Antibody variants at the surface of a winged helix-turn-helix regulator

A glutamate set among the lysines of a basic helix marks the site studied here, on a winged helix-turn-helix transcriptional regulator from Bacteroidales. The binder is an antibody Fv. All structures and outcomes are computed by prediction, and none comes from an assay.

Target sequence: MSSEKNSKKTVSSSKKILELIRHKPAISAAEIAMEIDMSSRGVEKQIKKLREAGIIKRVGADRGGYWEITTKIYK

Starting antibody: VH: EVQLVQSGAEVKKPGSSVKVSCKASGGSFRDDAFSWVRQAPGQGLEWMGVILPLRDATNYAQKFQGRVTITADESTSTAYMELSSLRSEDTAVYYCARATLDAAFLQYWGQGTLVTVSS VL: NFMLTQPHSVSESPGKTVTISCTRSSGSIGSNFVQWYQQRPGSAPTTVIYEDDERASGVPDRFSGSIDSSSNSASLTISGLKTEDEADYYCQSFDDSADQKVFGGGTKLTVL

Predicted starting complex, target first:
Amino acid sequence: MSSEKNSKKTVSSSKKILELIRHKPAISAAEIAMEIDMSSRGVEKQIKKLREAGIIKRVGADRGGYWEITTKIYK
Amino acid sequence: EVQLVQSGAEVKKPGSSVKVSCKASGGSFRDDAFSWVRQAPGQGLEWMGVILPLRDATNYAQKFQGRVTITADESTSTAYMELSSLRSEDTAVYYCARATLDAAFLQYWGQGTLVTVSS
Amino acid sequence: NFMLTQPHSVSESPGKTVTISCTRSSGSIGSNFVQWYQQRPGSAPTTVIYEDDERASGVPDRFSGSIDSSSNSASLTISGLKTEDEADYYCQSFDDSADQKVFGGGTKLTVL
Repeated sequence: MSSEKNSKKTVSSSKKILELIRHKPAISAAEIAMEIDMSSRGVEKQIKKLREAGIIKRVGADRGGYWEITTKIYK
Repeated sequence: EVQLVQSGAEVKKPGSSVKVSCKASGGSFRDDAFSWVRQAPGQGLEWMGVILPLRDATNYAQKFQGRVTITADESTSTAYMELSSLRSEDTAVYYCARATLDAAFLQYWGQGTLVTVSS
Repeated sequence: NFMLTQPHSVSESPGKTVTISCTRSSGSIGSNFVQWYQQRPGSAPTTVIYEDDERASGVPDRFSGSIDSSSNSASLTISGLKTEDEADYYCQSFDDSADQKVFGGGTKLTVL
């Protein structure tokens, strides 16, 4: 397996989740799970990791809010 | 092998600024997250903020918002932390720490940089 | 915002088992991952446990992490205690409301 292919394959479920959030910031974990064919529990764990890594943050209420990707370009 | 090497100790006067460097080797610099954590003498660890070089994106702890600036230079694989309006309470060892994109923890740590603020 | 409270110090003899607690003051300990860092005197911290109970690479299996919902705490357990385990230990979690990492106050482990 080439290192270039492995580098592109490290586009993990986290990167797929980030792309979905970029397109629809209010997307729910259930919607993400359907889009990338993962369990809702797996999606929630990945979101928790991304949040705690500082990659995303929650804006607004826990219910009805949206995700913000930590980037100047996004805003 | 991932390694983080920080700049040397500094002595600063109150009201001035300090900029600490953290040169990274190994891994993919732009794909990782770089955090800064400080430790005052005899005290615990205190998280200051993080940068994602790929997006030039930062997030700062509320306590340091307005005084801290974290930057990254991809061409030299170096992260920086600048703390302004220094006070004696800012005397501490400042650590940089590195993590992969989705890591919830600080995987690799630099050796630390002692910043002493004294009149 | 919440605090993580650790005992200031603990001590135990070589070969024995010690447990270091980390109690969250508000909100559930289970809402966010808990990490444990070891800091030997004069050295930078290193990770021993991440994501509640996962050992970092190179960490002996005598180190373990756990979560107790009823006491709203995390624990680091070190069995077969060795003199090299003498260090400061910090728990760390995440504050969703402030979007920042939070460290416990640290515990000095003495091995006598």

Heavy- and light-chain residues carry the prefixes H: and L:, while target residues have none. Numbering is sequential along each chain and follows no antibody convention. In the starting model the glutamate, E52, forms hydrogen bonds with L:N32, with the backbone of L:F33 and, through its own backbone, with L:K101. Acidic light-chain residues pair with nearby K45, K49 and R51, and the heavy chain rests on I55, T70 and T71. Each mutant is made from, and compared with, the best design so far, called the current lead.

1. L:E51R reverses the charge of a CDR-L2 glutamate that forms salt bridges with K45 and K49. Under this mutation, predicted affinity for the target falls sharply, and the starting design remains the current lead. The mutant cannot be placed reliably on the target, probably because arginine turns attraction to these lysines into repulsion.

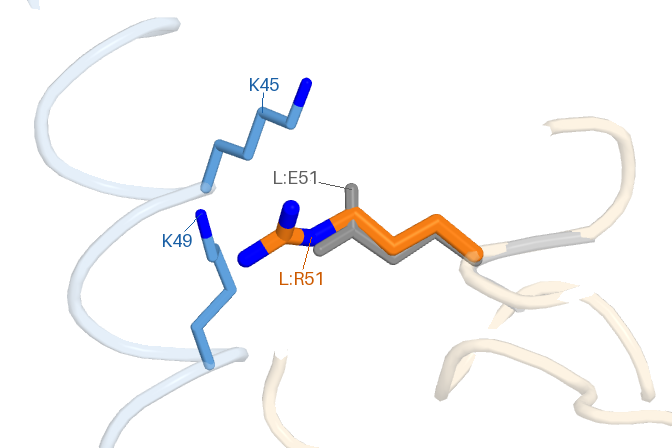
L:E51R laid onto the earlier design's pose, with the old side chain in gray, the new one in orange and target residues K45 and K49 in blue. Only one of the repeated predictions is pictured each time, with dashes for its possible hydrogen bonds; only those that persist from model to model count as bonds in the text.

2. L:N32S+L:D99S replaces the CDR-L1 asparagine bonded to E52 and a CDR-L3 aspartate lying against K57. The pair is predicted to stabilize the complex and becomes the current lead. L:S32 only grazes K48 and E52, L:S99 scarcely reaches K57, and H:R55 gains a salt bridge with E19. The thinner local contacts do not explain the gain, which this comparison alone cannot assign to either mutation.

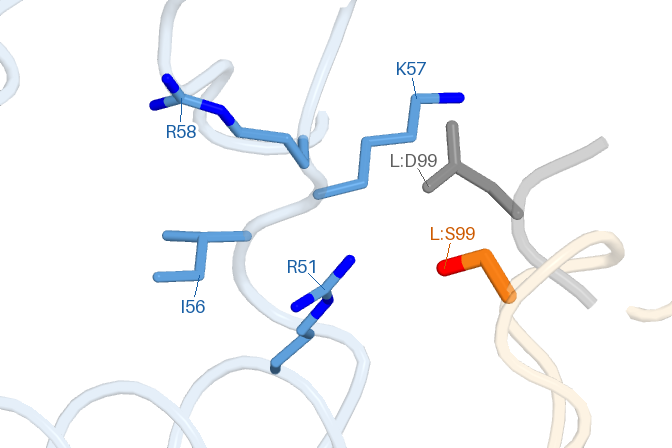
L:D99S with target residues R51, I56, K57 and R58.

3. H:L101Y places an aromatic ring in CDR-H3, where leucine rests on S14 and L50. With this mutation the antibody is expected to bind more loosely, so leucine stays. Tyrosine contacts L18, L50 and I55 and hydrogen-bonds to the K15 backbone, but the H:R55 salt bridge, the H:N59 bond to G54 and the packing of H:D31 against K15 disappear. The larger ring seems to fit at the expense of neighbouring loops.

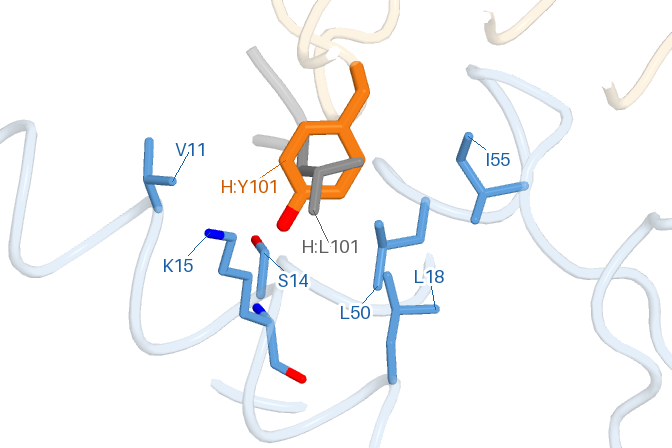
H:L101Y among target residues S14, K15, L18, L50 and I55.

4. H:L101I+L:F94L changes the same leucine together with a CDR-L3 phenylalanine that covers R51, E52 and G54. Relative to the current lead, the pair greatly weakens the modelled association and is set aside. No dependable pose emerges. Altered branching at H:101 or loss of the flat ring at L:94 could spoil the fit, but their effects cannot be separated.

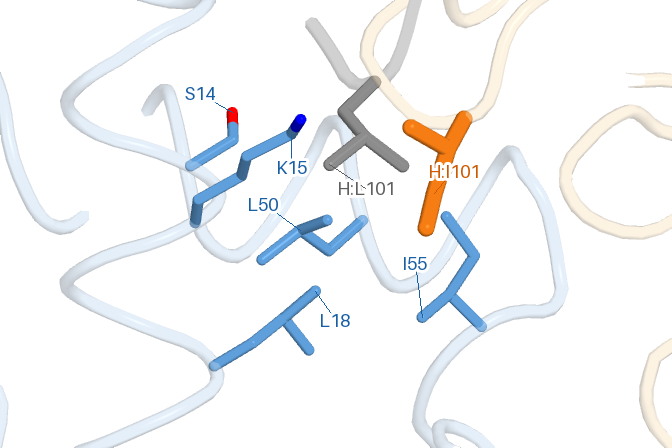
H:L101I with target residues S14, K15, L18, L50 and I55.

5. L:F33A removes a CDR-L1 ring lying against K48 and E52, at a position whose backbone also bonds to E52. Predicted affinity holds about steady, and the current lead is kept. Alanine preserves the backbone bond, although the L:S31 bond to K48 and the L:E51 salt bridge with K45 are lost. The main chain may matter more here than the ring.

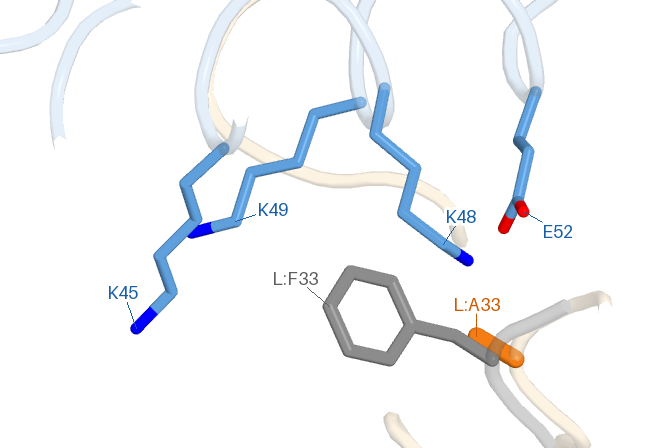
L:F33A beside target residues K45, K48, K49 and E52.

6. H:A104T enlarges a CDR-H3 alanine that just reaches K49 and E52. The mutation strongly destabilizes the predicted complex and is not retained. Threonine presses against K49, while H:D56 loses a salt bridge with K72, and H:N59 and L:S31 lose their hydrogen bonds to G54 and K48. Such scattered losses suggest that extra bulk here disturbs the seating of both chains.

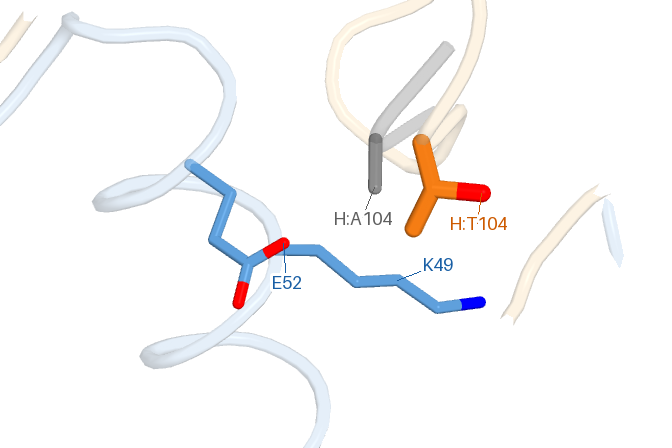
H:A104T beside target residues K49 and E52.

7. L:F33V puts valine in place of the ring that meets K48 and E52. With valine installed, the antibody is predicted to bind far more loosely, and phenylalanine stays. The model finds no trustworthy placement. Because alanine is tolerated, loss of the ring is an insufficient explanation; valine's branch next to the backbone may distort the loop where it bonds to E52.

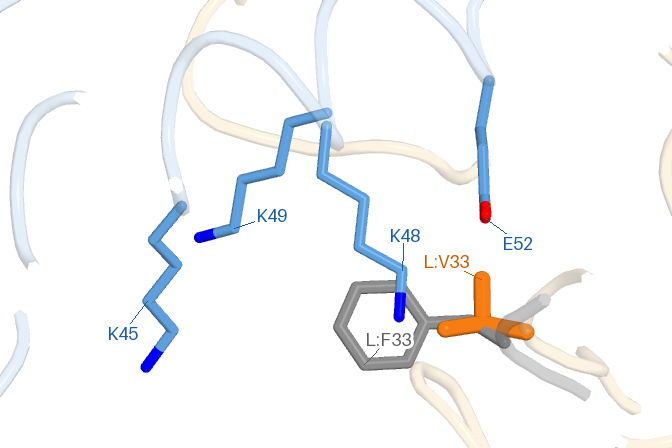
L:F33V with target residues K45, K48, K49 and E52.

8. H:N59R+H:D102S alters a CDR-H2 asparagine that bonds to the G54 backbone and touches T70, along with a CDR-H3 aspartate resting on T10. Compared with the current lead, the computed association is much weaker, and the pair is dropped. The pose is too uncertain to yield contacts. Both mutations make the antibody more positive against a lysine-rich surface, a plausible penalty, though either could be responsible.

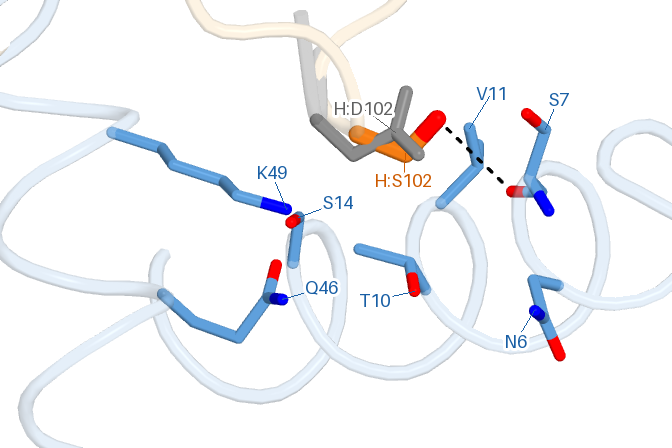
H:D102S with target residues T10, S14, Q46 and K49.

9. H:D31E+L:S32R lengthens a CDR-H1 aspartate salt-bridged to K15 and replaces the serine that skims K48 and E52. Under these mutations predicted affinity drops steeply, and neither is kept. No binding geometry is well supported. Arginine may be crowded or repelled near K48, or glutamate may pair poorly with K15.

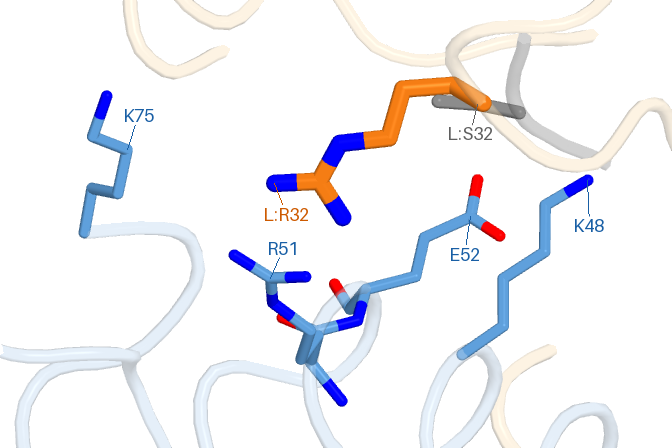
L:S32R with target residues K48, R51, E52 and K75.

10. L:S32N returns that lightly engaged serine to the starting asparagine. The mutation stabilizes the modelled complex, and this mutant becomes the current lead. Asparagine lies against E52 and hydrogen-bonds to it, while H:L101 gains contact with K15 and L18. The longer amide probably spans a gap that serine cannot. Only L:D99S now distinguishes the lead from the start, which points to it as the helpful part of mutant 2.

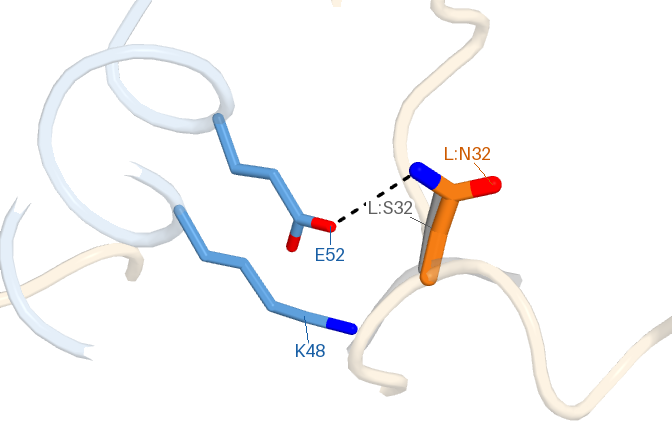
L:S32N beside target residues K48 and E52.

11. L:N32V+L:F94V substitutes valine for both the asparagine bonded to E52 and the ring over R51, E52 and G54. Relative to the current lead, the predicted association weakens greatly, and both residues stay as they were. The mutant has no reliable pose. Valine offers neither a side-chain hydrogen bond nor a broad aromatic face, so either change could loosen the enclosure of E52.

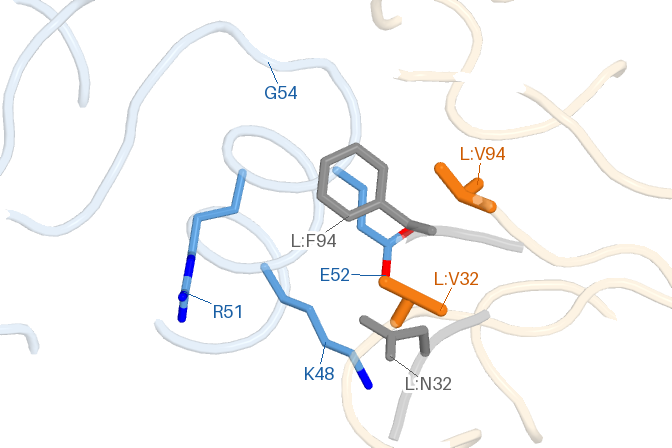
L:N32V+L:F94V with target residues K48, R51, E52 and G54.

12. H:L54A shortens a CDR-H2 leucine that leans on K15. Computed affinity goes down, and leucine is retained. The antibody shifts, leaving alanine in marginal contact with K72. H:R55 gains a hydrogen bond to T70 and H:D102 one to S14, but H:D31 parts from K15 and H:V50 from G54. Leucine's bulk against the lysine's hydrocarbon stem may help hold the heavy chain in register.

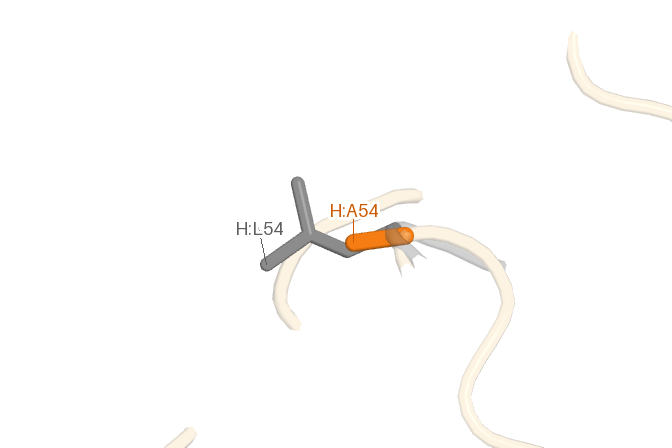
H:L54A, with the earlier antibody laid onto the new pose.

13. H:A33L+H:R55Y changes a CDR-H1 alanine that hardly reaches I55 and a CDR-H2 arginine that pairs with E19 but lies near the like-charged R22. With both in place the antibody is predicted to bind more tightly, and it becomes the current lead. Leucine settles against I55, while tyrosine spreads over L18, E19, R22 and I69 and hydrogen-bonds to E19. CDR-H3 also gains contacts with S12, S13 and S14. Fuller nonpolar packing and relief of repulsion are both plausible causes, and neither mutation can take sole credit.

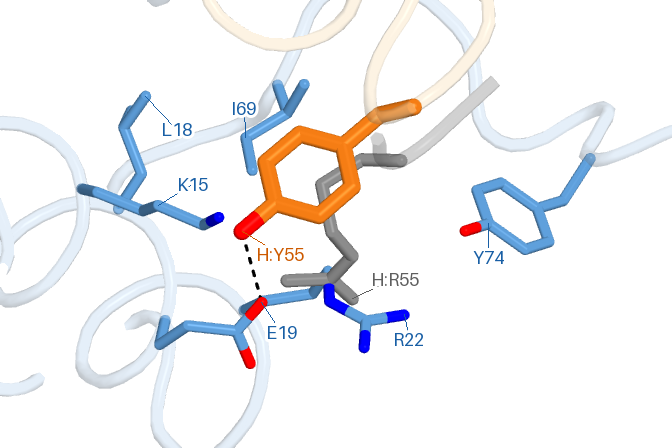
H:R55Y among target residues L18, E19, R22 and I69.

14. H:Y55L exchanges that tyrosine, with its broad packing and bond to E19, for an aliphatic residue. The mutation leaves the predicted stability of the complex about unchanged, and tyrosine is kept. Leucine still touches L18 and I69 but gives up E19 and R22, and H:V50 loses contact with I55. Covering the nonpolar part of this patch appears to be sufficient.

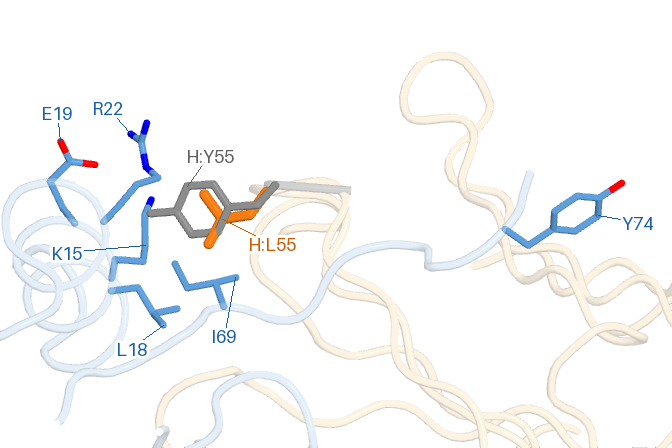
H:Y55L with target residues L18, E19, R22 and I69.

15. H:L54W+L:S31E enlarges the leucine on K15 and adds a charge at a CDR-L1 serine whose backbone bonds to K48. This mutant is expected to bind much as before and is not carried forward. Tryptophan merely brushes E19, glutamate keeps the backbone bond, and H:T58 gains a main-chain bond with T70. Bulk at H:54 may serve where alanine does not, although the mutations could also offset each other.

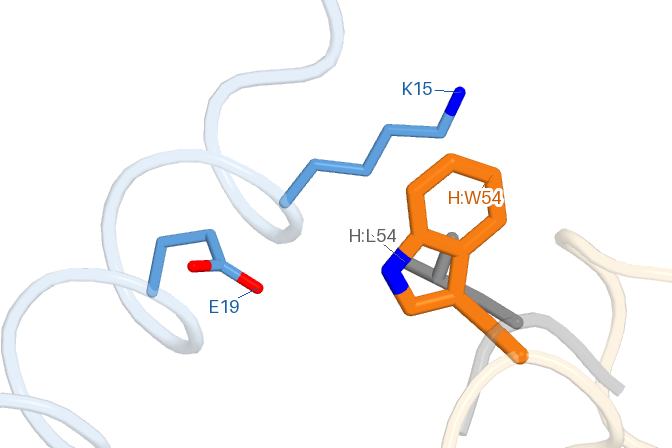
H:L54W beside target residues K15 and E19.

16. H:R30K swaps one basic residue for another at a CDR-H1 position with no persistent target contact. Relative to the current lead, the modelled association is essentially unaltered, and arginine stays. Lysine likewise finds no lasting partner, as is reasonable for a conservative change outside the interface.

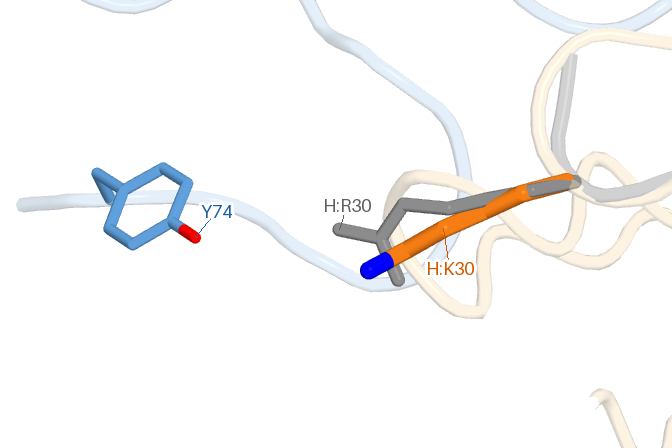
H:R30K with target residue Y74.

17. H:Y55F+L:N32S removes the hydroxyl that bonds to E19 and the amide that bonds to E52. Under this pair predicted affinity holds roughly steady, and the current lead stands. Phenylalanine keeps the packing against L18, E19, R22 and I69, consistent with a dispensable hydroxyl, while serine again only grazes K48 and E52. The contacts do not explain why asparagine's advantage in mutant 10 is not evident here; it may depend on the surrounding sequence.

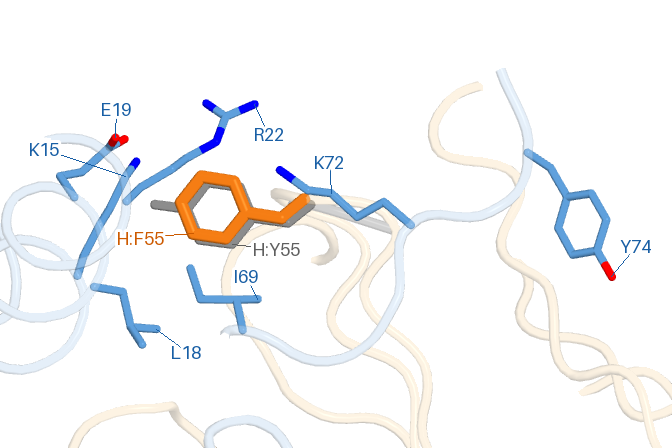
H:Y55F among target residues L18, E19, R22 and I69.

The best design overall is mutant 13, which differs from the start by H:A33L+H:R55Y+L:D99S. Its interface is modelled with confidence, and its predicted binding is far better than that of the starting antibody.

Final sequence: VH: EVQLVQSGAEVKKPGSSVKVSCKASGGSFRDDLFSWVRQAPGQGLEWMGVILPLYDATNYAQKFQGRVTITADESTSTAYMELSSLRSEDTAVYYCARATLDAAFLQYWGQGTLVTVSS VL: NFMLTQPHSVSESPGKTVTISCTRSSGSIGSNFVQWYQQRPGSAPTTVIYEDDERASGVPDRFSGSIDSSSNSASLTISGLKTEDEADYYCQSFDDSASQKVFGGGTKLTVL

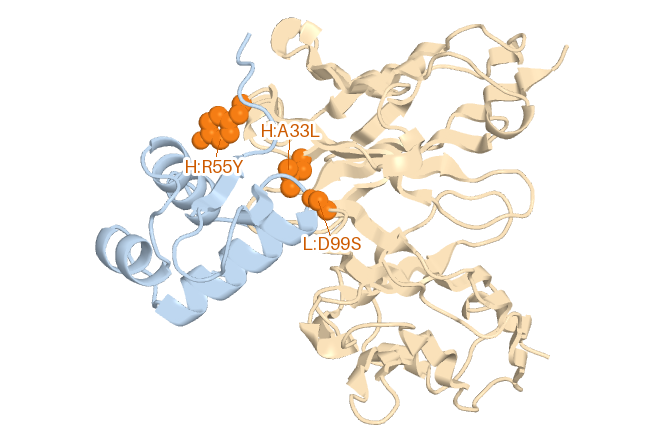
The whole final complex, with the target in pale blue, the antibody in pale orange and the side chains that differ from the start as orange spheres.

Along the basic helix, the predictions favor an acid at L:51 facing K45 and K49, with L:D96 similarly paired to R51, although that position is never varied. Around E52 they favor the backbone bond from L:33, where phenylalanine or alanine serves, and a small polar residue at L:32, with asparagine preferred in one background. The ring at L:94 seems worth keeping, though it is changed only alongside other mutations. Serine is preferred to aspartate at L:99, so negative charge is not helpful everywhere.

On the heavy chain, the predictions favor nonpolar cover: leucine at H:101 against L18 and L50, a substantial side chain at H:54, and leucine at H:33 on I55 combined with tyrosine, phenylalanine or leucine at H:55 over L18 and I69. The polar contacts of H:D31, H:N59 and H:D102 border this surface, with support only from paired mutations. The predictions argue against added positive charge opposite the lysines, β-branched residues at L:33 and H:104, tyrosine at H:101, and trimming H:54 to alanine.